Minibinder design against an Actinomycetes N-acetyltransferase

Target, an N-acetyltransferase from Actinomycetes (possibly one domain of it): MEQGEPVELDVRDDPSRFRYEGCVGPDLAGFIQYAGMQGARVFIHTEVDPAFEGKGVGGRLVQGSLDDLRARGLGVVPRCPFVKSWIERHPEYADLVREG

Starting binder: LRYEFERNEDDIVTIRVYEDGADEPALEMGLDMKPDDPRLRERALAFIERAQAGGDFDDDFWREFERFLRRNGYSEAVLRQLRRLR

Modelled complex:
């Protein structure tokens, strides 16, 4: 399996649903549910659709979400264990972590 | 703390938490009220509508709400975050 995933994942914020969504074309492959705080997002829960398991969707979703937060000057409070573990393995994102 | 519940057009229930005297929420959280079973979704929305009408957010309310959500398949991560709002 090549570095990254074999399919293109489009990661976007959906603030009306309080989540970042990762889509493969028209299909929702996964999401990170969050709560809003002033200056940060609390990442609560991550789901990957079983149809998209084993394709690197989770990691791509975390990375894309955190890149968007950084671009907007926002931090993250990683209450989701998947996201917390991902950040521990990618310390270049550690500066985004806030208390919360 | 003050709490507001609002249901939007996508059946997301927003819970807003305000500190004393604040006119902006300190925290906002959305609950997607779309369980796989349409009957369970309808019951969840009805419960939220009653909560909005009642407005009393004591310990009994939060206990009943958490029990309702657990019975309807919401993740323990969501339930833990709700407990932190109190």
């Amino acid at each position: 399996m090549e570095q990254g995933e074999p399919v293109e994942l489009d990661v976007r914020d959906d603030p009306s649903r309080f989540r970042y969504e990762g889509c493969v074309g028209p299909d929702l492959a996964g999401f990170i549910q969050y709560a809003g705080m002033q200056g940060a997002r609390v990442f609560i829960h991550t789901e990957v659709d079983p149809a998209f398991e084993g394709k690197g969707v989770g990691g791509r979703l975390v990375q894309g979400s955190l890149d968007d937060l950084r671009a907007r000057g926002l931090g993250v409070v990683p209450r989701c264990p998947f996201v917390k573990s991902w950040i521990e393995r990618h310390p270049e994102y550690a500066d985004l972590v806030r208390e919360g | 703390l003050r709490y507001e519940f609002e249901r939007n057009e996508d059946d997301i229930v927003t819970i807003r938490v305000y500190e004393d005297g604040a006119d902006e929420p300190a925290l906002e959280m959305g609950l997607d009220m779309k369980p796989d079973d349409p009957r369970l979704r309808e019951r969840a929305l009805a419960f939220i509508e009653r909560a909005q009408a009642g407005g009393d957010f004591d310990d009994d309310f939060w206990r009943e709400f958490e029990r309702f959500l657990r019975r309807n398949g919401y993740s323990e991560a969501v339930l833990r975050q709700l407990r932190r709002l109190r």

All structures and binding effects described here came from computation rather than measurement.

The N8→R + I12→L variant was predicted to bind the target less well than the starting design, which served as the reference. Binder N8, on the first strand, had hydrogen-bonded to the backbone of target S16, while binder I12 grazed target S16, R17 and F18. The variant could not be placed reliably on the target. Arginine may have been too long to keep that bond, or unwelcome near target R17, but neither substitution was tested alone.

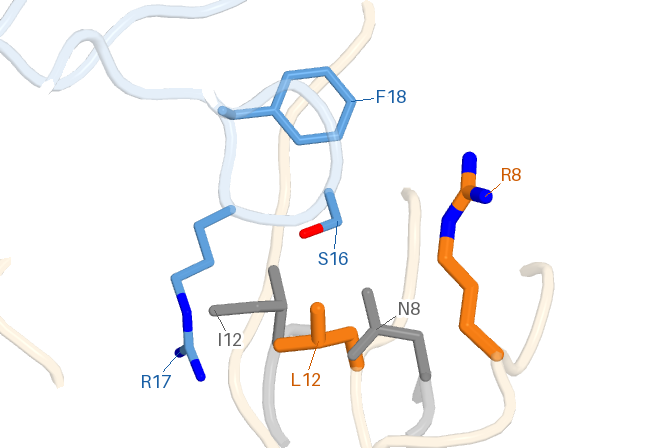
Binder N8→R and I12→L near target S16, R17 and F18, with old side chains gray, new ones orange and target residues blue. Dashes in these pictures mark polar contacts in a single prediction; the text counts only contacts that most of the models share.

Following P25→E + A26→V + G30→E + R84→H, the binder was predicted to bind far less tightly, and its position became uncertain. Binder P25 and A26 had only brushed the target around Q38. Binder G30, on the third strand, had made a backbone hydrogen bond to target Q33, where there may have been little room for a glutamate. Any relief from removing the like-charge pairing of binder R84 with target R79 did not rescue the combination.

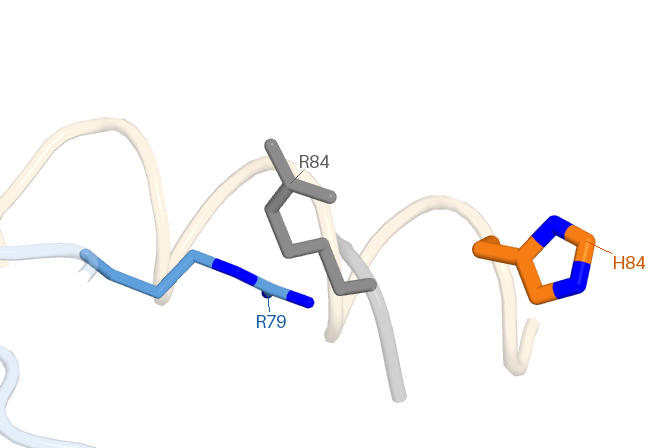
Binder R84→H beside target R79, with the variant laid onto the reference pose.

The I12→R + E24→S + L27→D + R84→I variant was expected to bind far less avidly than the reference. No dependable binding arrangement emerged, so any explanation rests on the old contacts. The arginine at binder position 12 would have approached target R17, and the aspartate at 27 put a charge where leucine had lightly touched the nonpolar target residues A35, G36, M37 and V42. Either could have been costly.

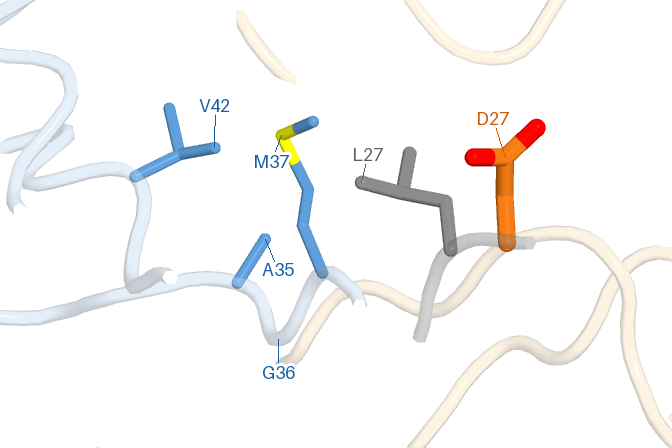
Binder L27→D near target A35, G36, M37 and V42, with the variant laid onto the reference pose.

In terms of predicted binding, E28→M was a step backward from the reference. Binder E28, on the third strand, had rested against target F18 and formed a backbone-to-backbone hydrogen bond with target G36. With methionine, the model no longer settled on a convincing complex. The position was evidently sensitive, and a flexible hydrophobic side chain was not enough for it.

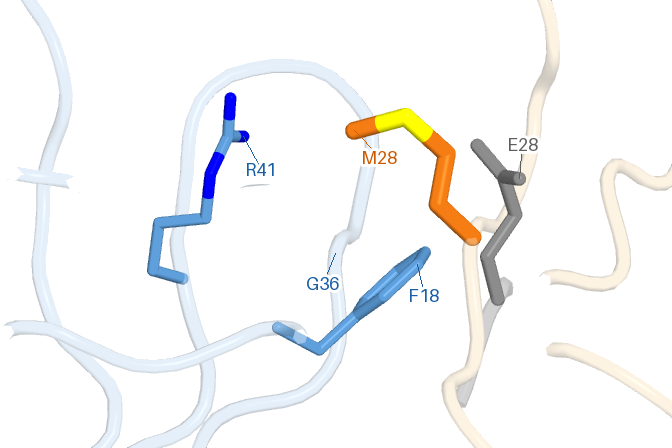
Binder E28→M with target F18, G36 and R41.

The binder was next altered by E28→Q + K34→Y, and its modelled grip on the target loosened. Glutamine kept the approximate shape of binder E28 without its charge, while tyrosine removed the positive charge that binder K34, in a loop, had held near target R17. The resulting complex was too uncertain to show what became of the contacts with target F18 and G36, or which substitution was responsible.

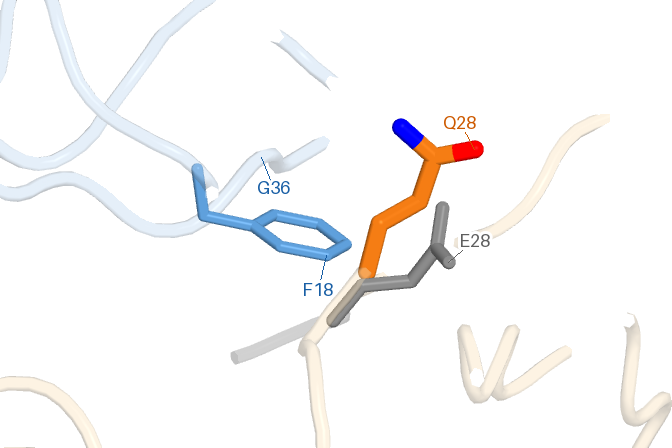
Binder E28→Q with target F18 and G36.

The A26→Q + E28→D variant was computed to bind about as well as the reference, and was not carried forward. Binder Q26 skimmed target G36, M37 and Q38 just as alanine had. Binder D28 kept both the packing on target F18 and the backbone pairing with G36, and added a hydrogen bond to the G36 backbone. A shorter acid thus seemed tolerable, though the added bond brought no net gain.

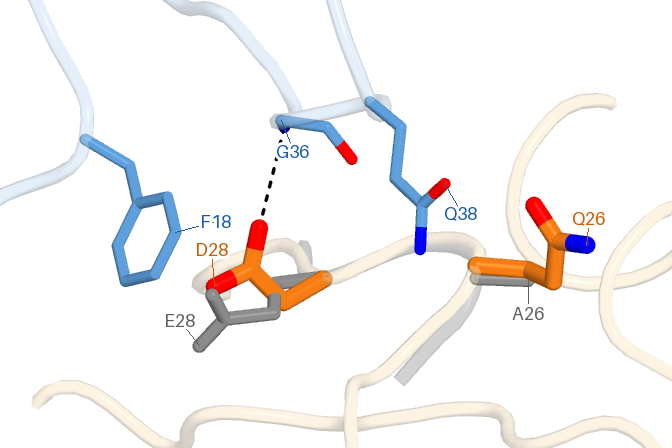
Binder A26→Q and E28→D with target F18, G36 and Q38.

With V78→Y, the binder was expected to bind less tightly. Binder V78, on the third helix, had made only glancing contact with target Q33 and I44, and the tyrosine variant had no well-defined position on the target. The large ring may have crowded the space between this helix and the target's strands.

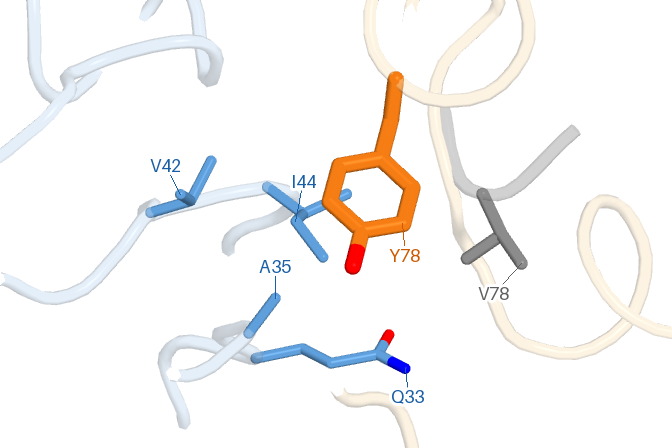
Binder V78→Y near target Q33, A35, V42 and I44, with the variant laid onto the reference pose.

The E24→K + E28→R variant was predicted to bind far less avidly than the reference. Both substitutions turned an acid into a base, one in a binder loop just reaching target Q38 and the other against target F18 and G36. The model gave no trustworthy complex. Repulsion between binder R28 and nearby target R41 was a plausible cause, although the lysine may have contributed.

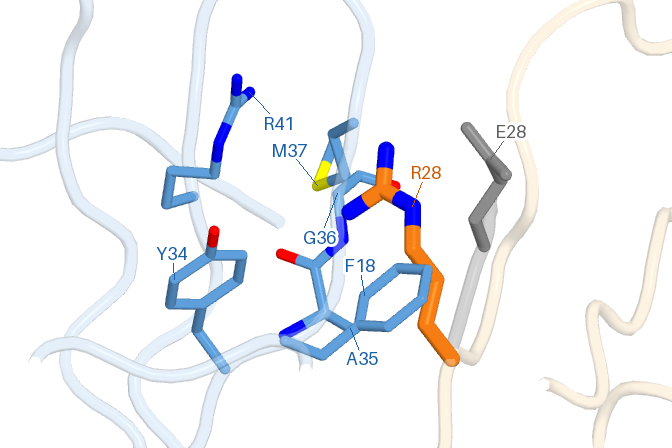
Binder E28→R near target F18, Y34, A35, G36, M37 and R41, with the variant laid onto the reference pose.

For predicted binding, I12→A + E24→D + G30→S + K34→R was a large step backward, again with no reliable placement. Alanine shortened binder I12 beside target S16, R17 and F18, and serine added a side chain at binder G30, which had bonded to target Q33. The other two substitutions preserved charge. Both variants that replaced G30 fared very poorly, but each carried other changes, so a need for glycine remained only a suspicion.

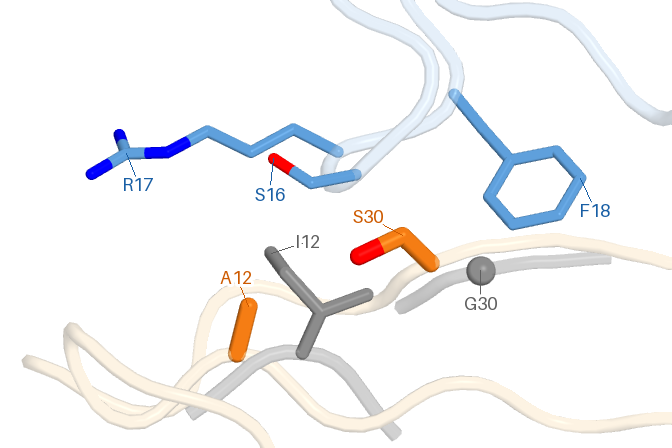
Binder I12→A and G30→S, with target S16, R17 and F18.

The binder was then altered by L27→A, which tightened its predicted grip, and this variant became the reference. On the third strand, alanine kept leucine's faint contact with target G36 and M37 but no longer reached A35 or V42. Elsewhere, binder D10 gained packing on target R17, and binder Q81 on target A35. Trimming the side chain may have let the partners settle closer together. The earlier aspartate was also smaller than leucine, but it was charged and came with other substitutions.

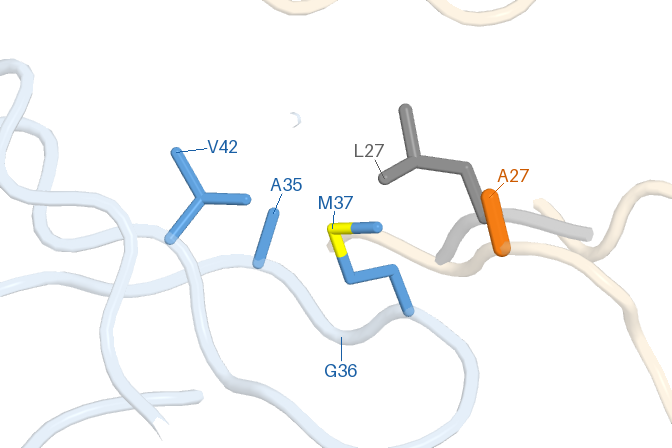
Binder L27→A with target A35, G36, M37 and V42.

The D23→S + F47→M variant was predicted to bind better than the reference, and replaced it, with A27 retained. Neither binder position 23, in a loop, nor 47, on the first helix, touched the target consistently before or after. The contacts therefore did not explain the gain, which may have come through the binder's own fold and could not be assigned to either substitution.

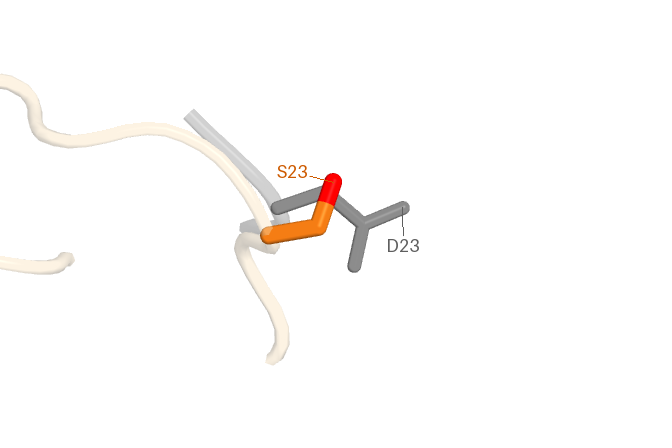
Binder D23→S, with no target residue close enough to be drawn.

Following L31→I + Q81→H, the binder was predicted to bind much less tightly. Binder position 31, on the third strand, made no lasting target contact with either side chain. On the third helix, binder Q81 had packed against target A35 and I44, and histidine kept these while also reaching V42. The broader contact did not account for the loss. A rigid ring may have fitted less comfortably than glutamine, or the branched isoleucine may have disturbed the binder's packing.

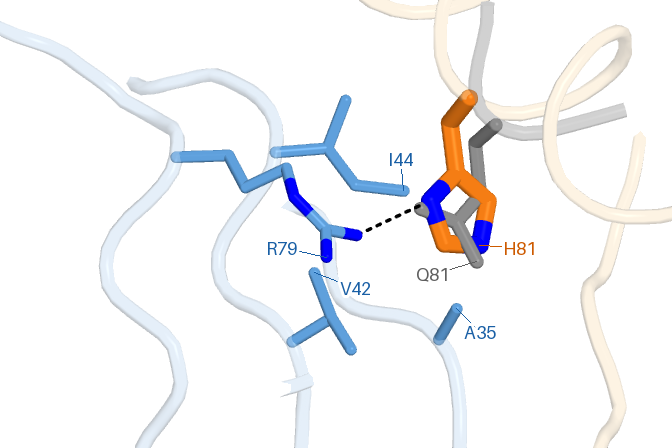
Binder Q81→H with target A35, V42, I44 and R79.

The A26→K + M29→E variant was expected to bind far less avidly than the reference. Binder K26 formed a backbone-to-backbone hydrogen bond with target Q38, where alanine had made only light contact. Binder E29 still lay against target A35, as methionine had. Placing a carboxylate on that nonpolar surface probably cost more than the new bond returned, though the two substitutions were not separated.

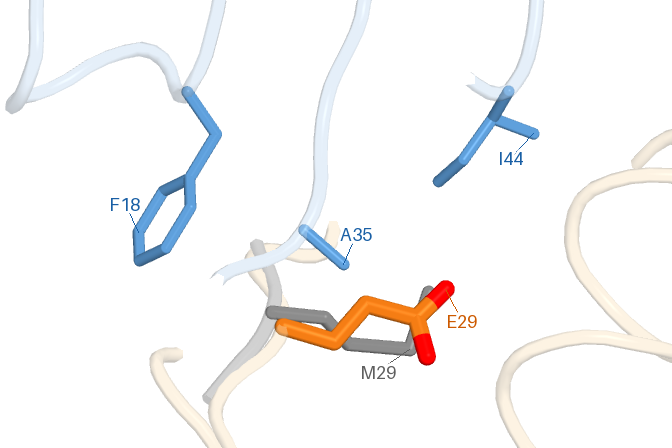
Binder M29→E with target F18, A35 and I44.

In terms of computed binding, R7→L + E28→F + K34→P + E42→R was an improvement, and all four substitutions entered the reference. Binder F28 kept the glutamate's packing on target F18 and G36 and its backbone bond to G36, and also packed against target R41. Binder I12 shifted its packing from target R17 to F18. Binder positions 7, 34 and 42 had no persistent target contact in either design.

A flat aromatic ring can lie against both another ring and an arginine, which might explain why phenylalanine was accommodated where flexible methionine was not. An acid was clearly not essential at 28 in this setting. Still, the ring was never tested alone, and the other substitutions could have helped through the fold.

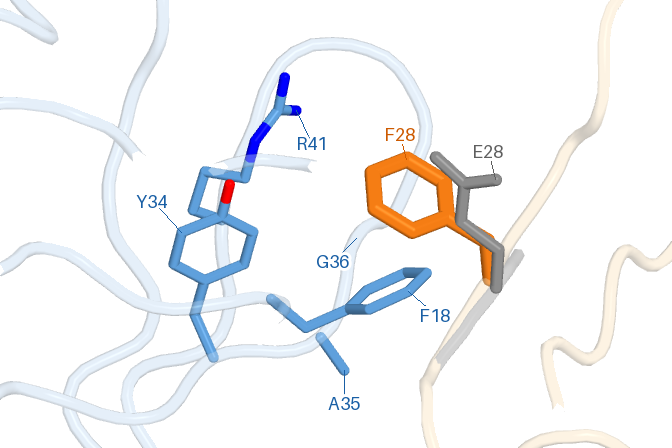
Binder E28→F with target F18, Y34, A35, G36 and R41.

The binder was next altered by T14→V + A77→F, and its modelled grip loosened. On the second strand, binder V14 packed against target F18 as threonine had, but without the hydroxyl. On the third helix, binder A77 had scarcely reached target I44, whereas phenylalanine pressed against both I44 and target P81. The contacts gave no clear reason for the decline, although bulk on this helix may again have been hard to accommodate.

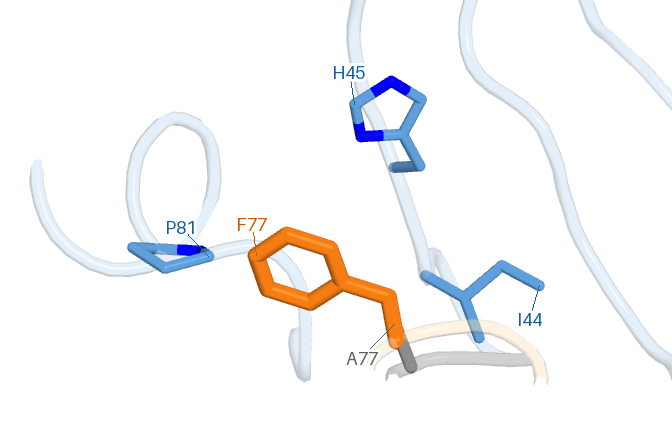
Binder A77→F with target I44, H45 and P81.

The Q81→H variant was predicted to bind less well than the reference. Binder Q81 by now packed against target A35, V42 and I44, and histidine kept only A35 and V42. Binder M29 also lost its packing on target A35, while binder R84 gained contact with target G100. With histidine tested alone, glutamine looked the better fit, perhaps because its flexibility let the helix and neighboring strand sit well together. Histidine may therefore have contributed to the earlier loss alongside L31→I.

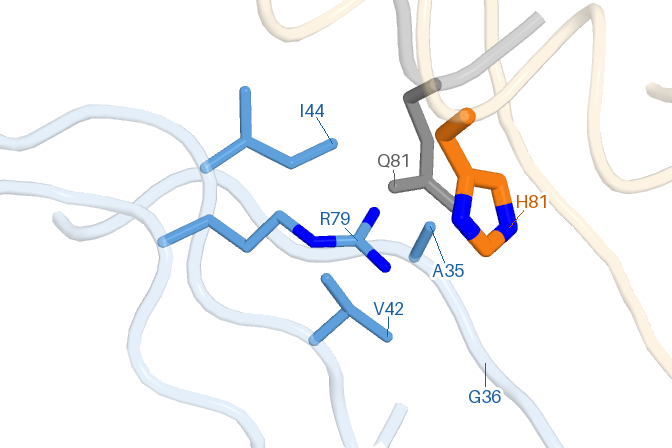
Binder Q81→H with target A35, G36, V42, I44 and R79.

The best design overall carried R7→L + D23→S + L27→A + E28→F + K34→P + E42→R + F47→M. It was predicted to bind far better than the start, with a confidently modelled interface.

Final binder: LRYEFELNEDDIVTIRVYEDGASEPAAFMGLDMPPDDPRLRRRALAMIERAQAGGDFDDDFWREFERFLRRNGYSEAVLRQLRRLR

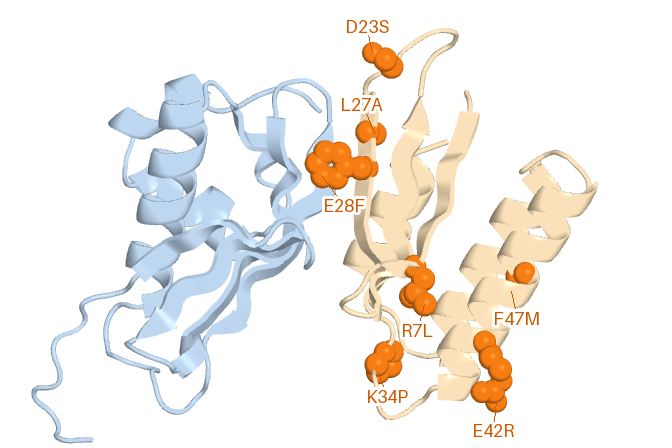
The final complex, with the target pale blue, the binder pale orange and the side chains that differ from the start shown as orange spheres.

For this target, the predictions favored a binder strand paired with the target backbone, through binder A26 to target Q38 and binder F28 to target G36. Along that strand, they favored a small uncharged residue at 27, nonpolar methionine at 29 against target A35, and, tentatively, glycine at 30. The best design had an aromatic ring at 28 against target F18 and R41, with binder I12 and T14 also packing on F18. It kept the polar binder N8 and acidic D10, both hydrogen-bonded to target S16, with D10 also forming a salt bridge to target R17. On the third helix, the predictions favored glutamine at binder 81 across target A35, V42 and I44. Like charges persisted between binder D10 and target D14, and between binder R84 and target R79, with no evidence that removing them would help.

The clearest predicted liabilities in the binder, each tested alone, were methionine at 28, tyrosine at 78 and histidine at 81. Combined substitutions also argued, less firmly, against acids at 27 or 29, arginine at 8, 12 or 28, any side chain at 30, and a bulky ring at 77.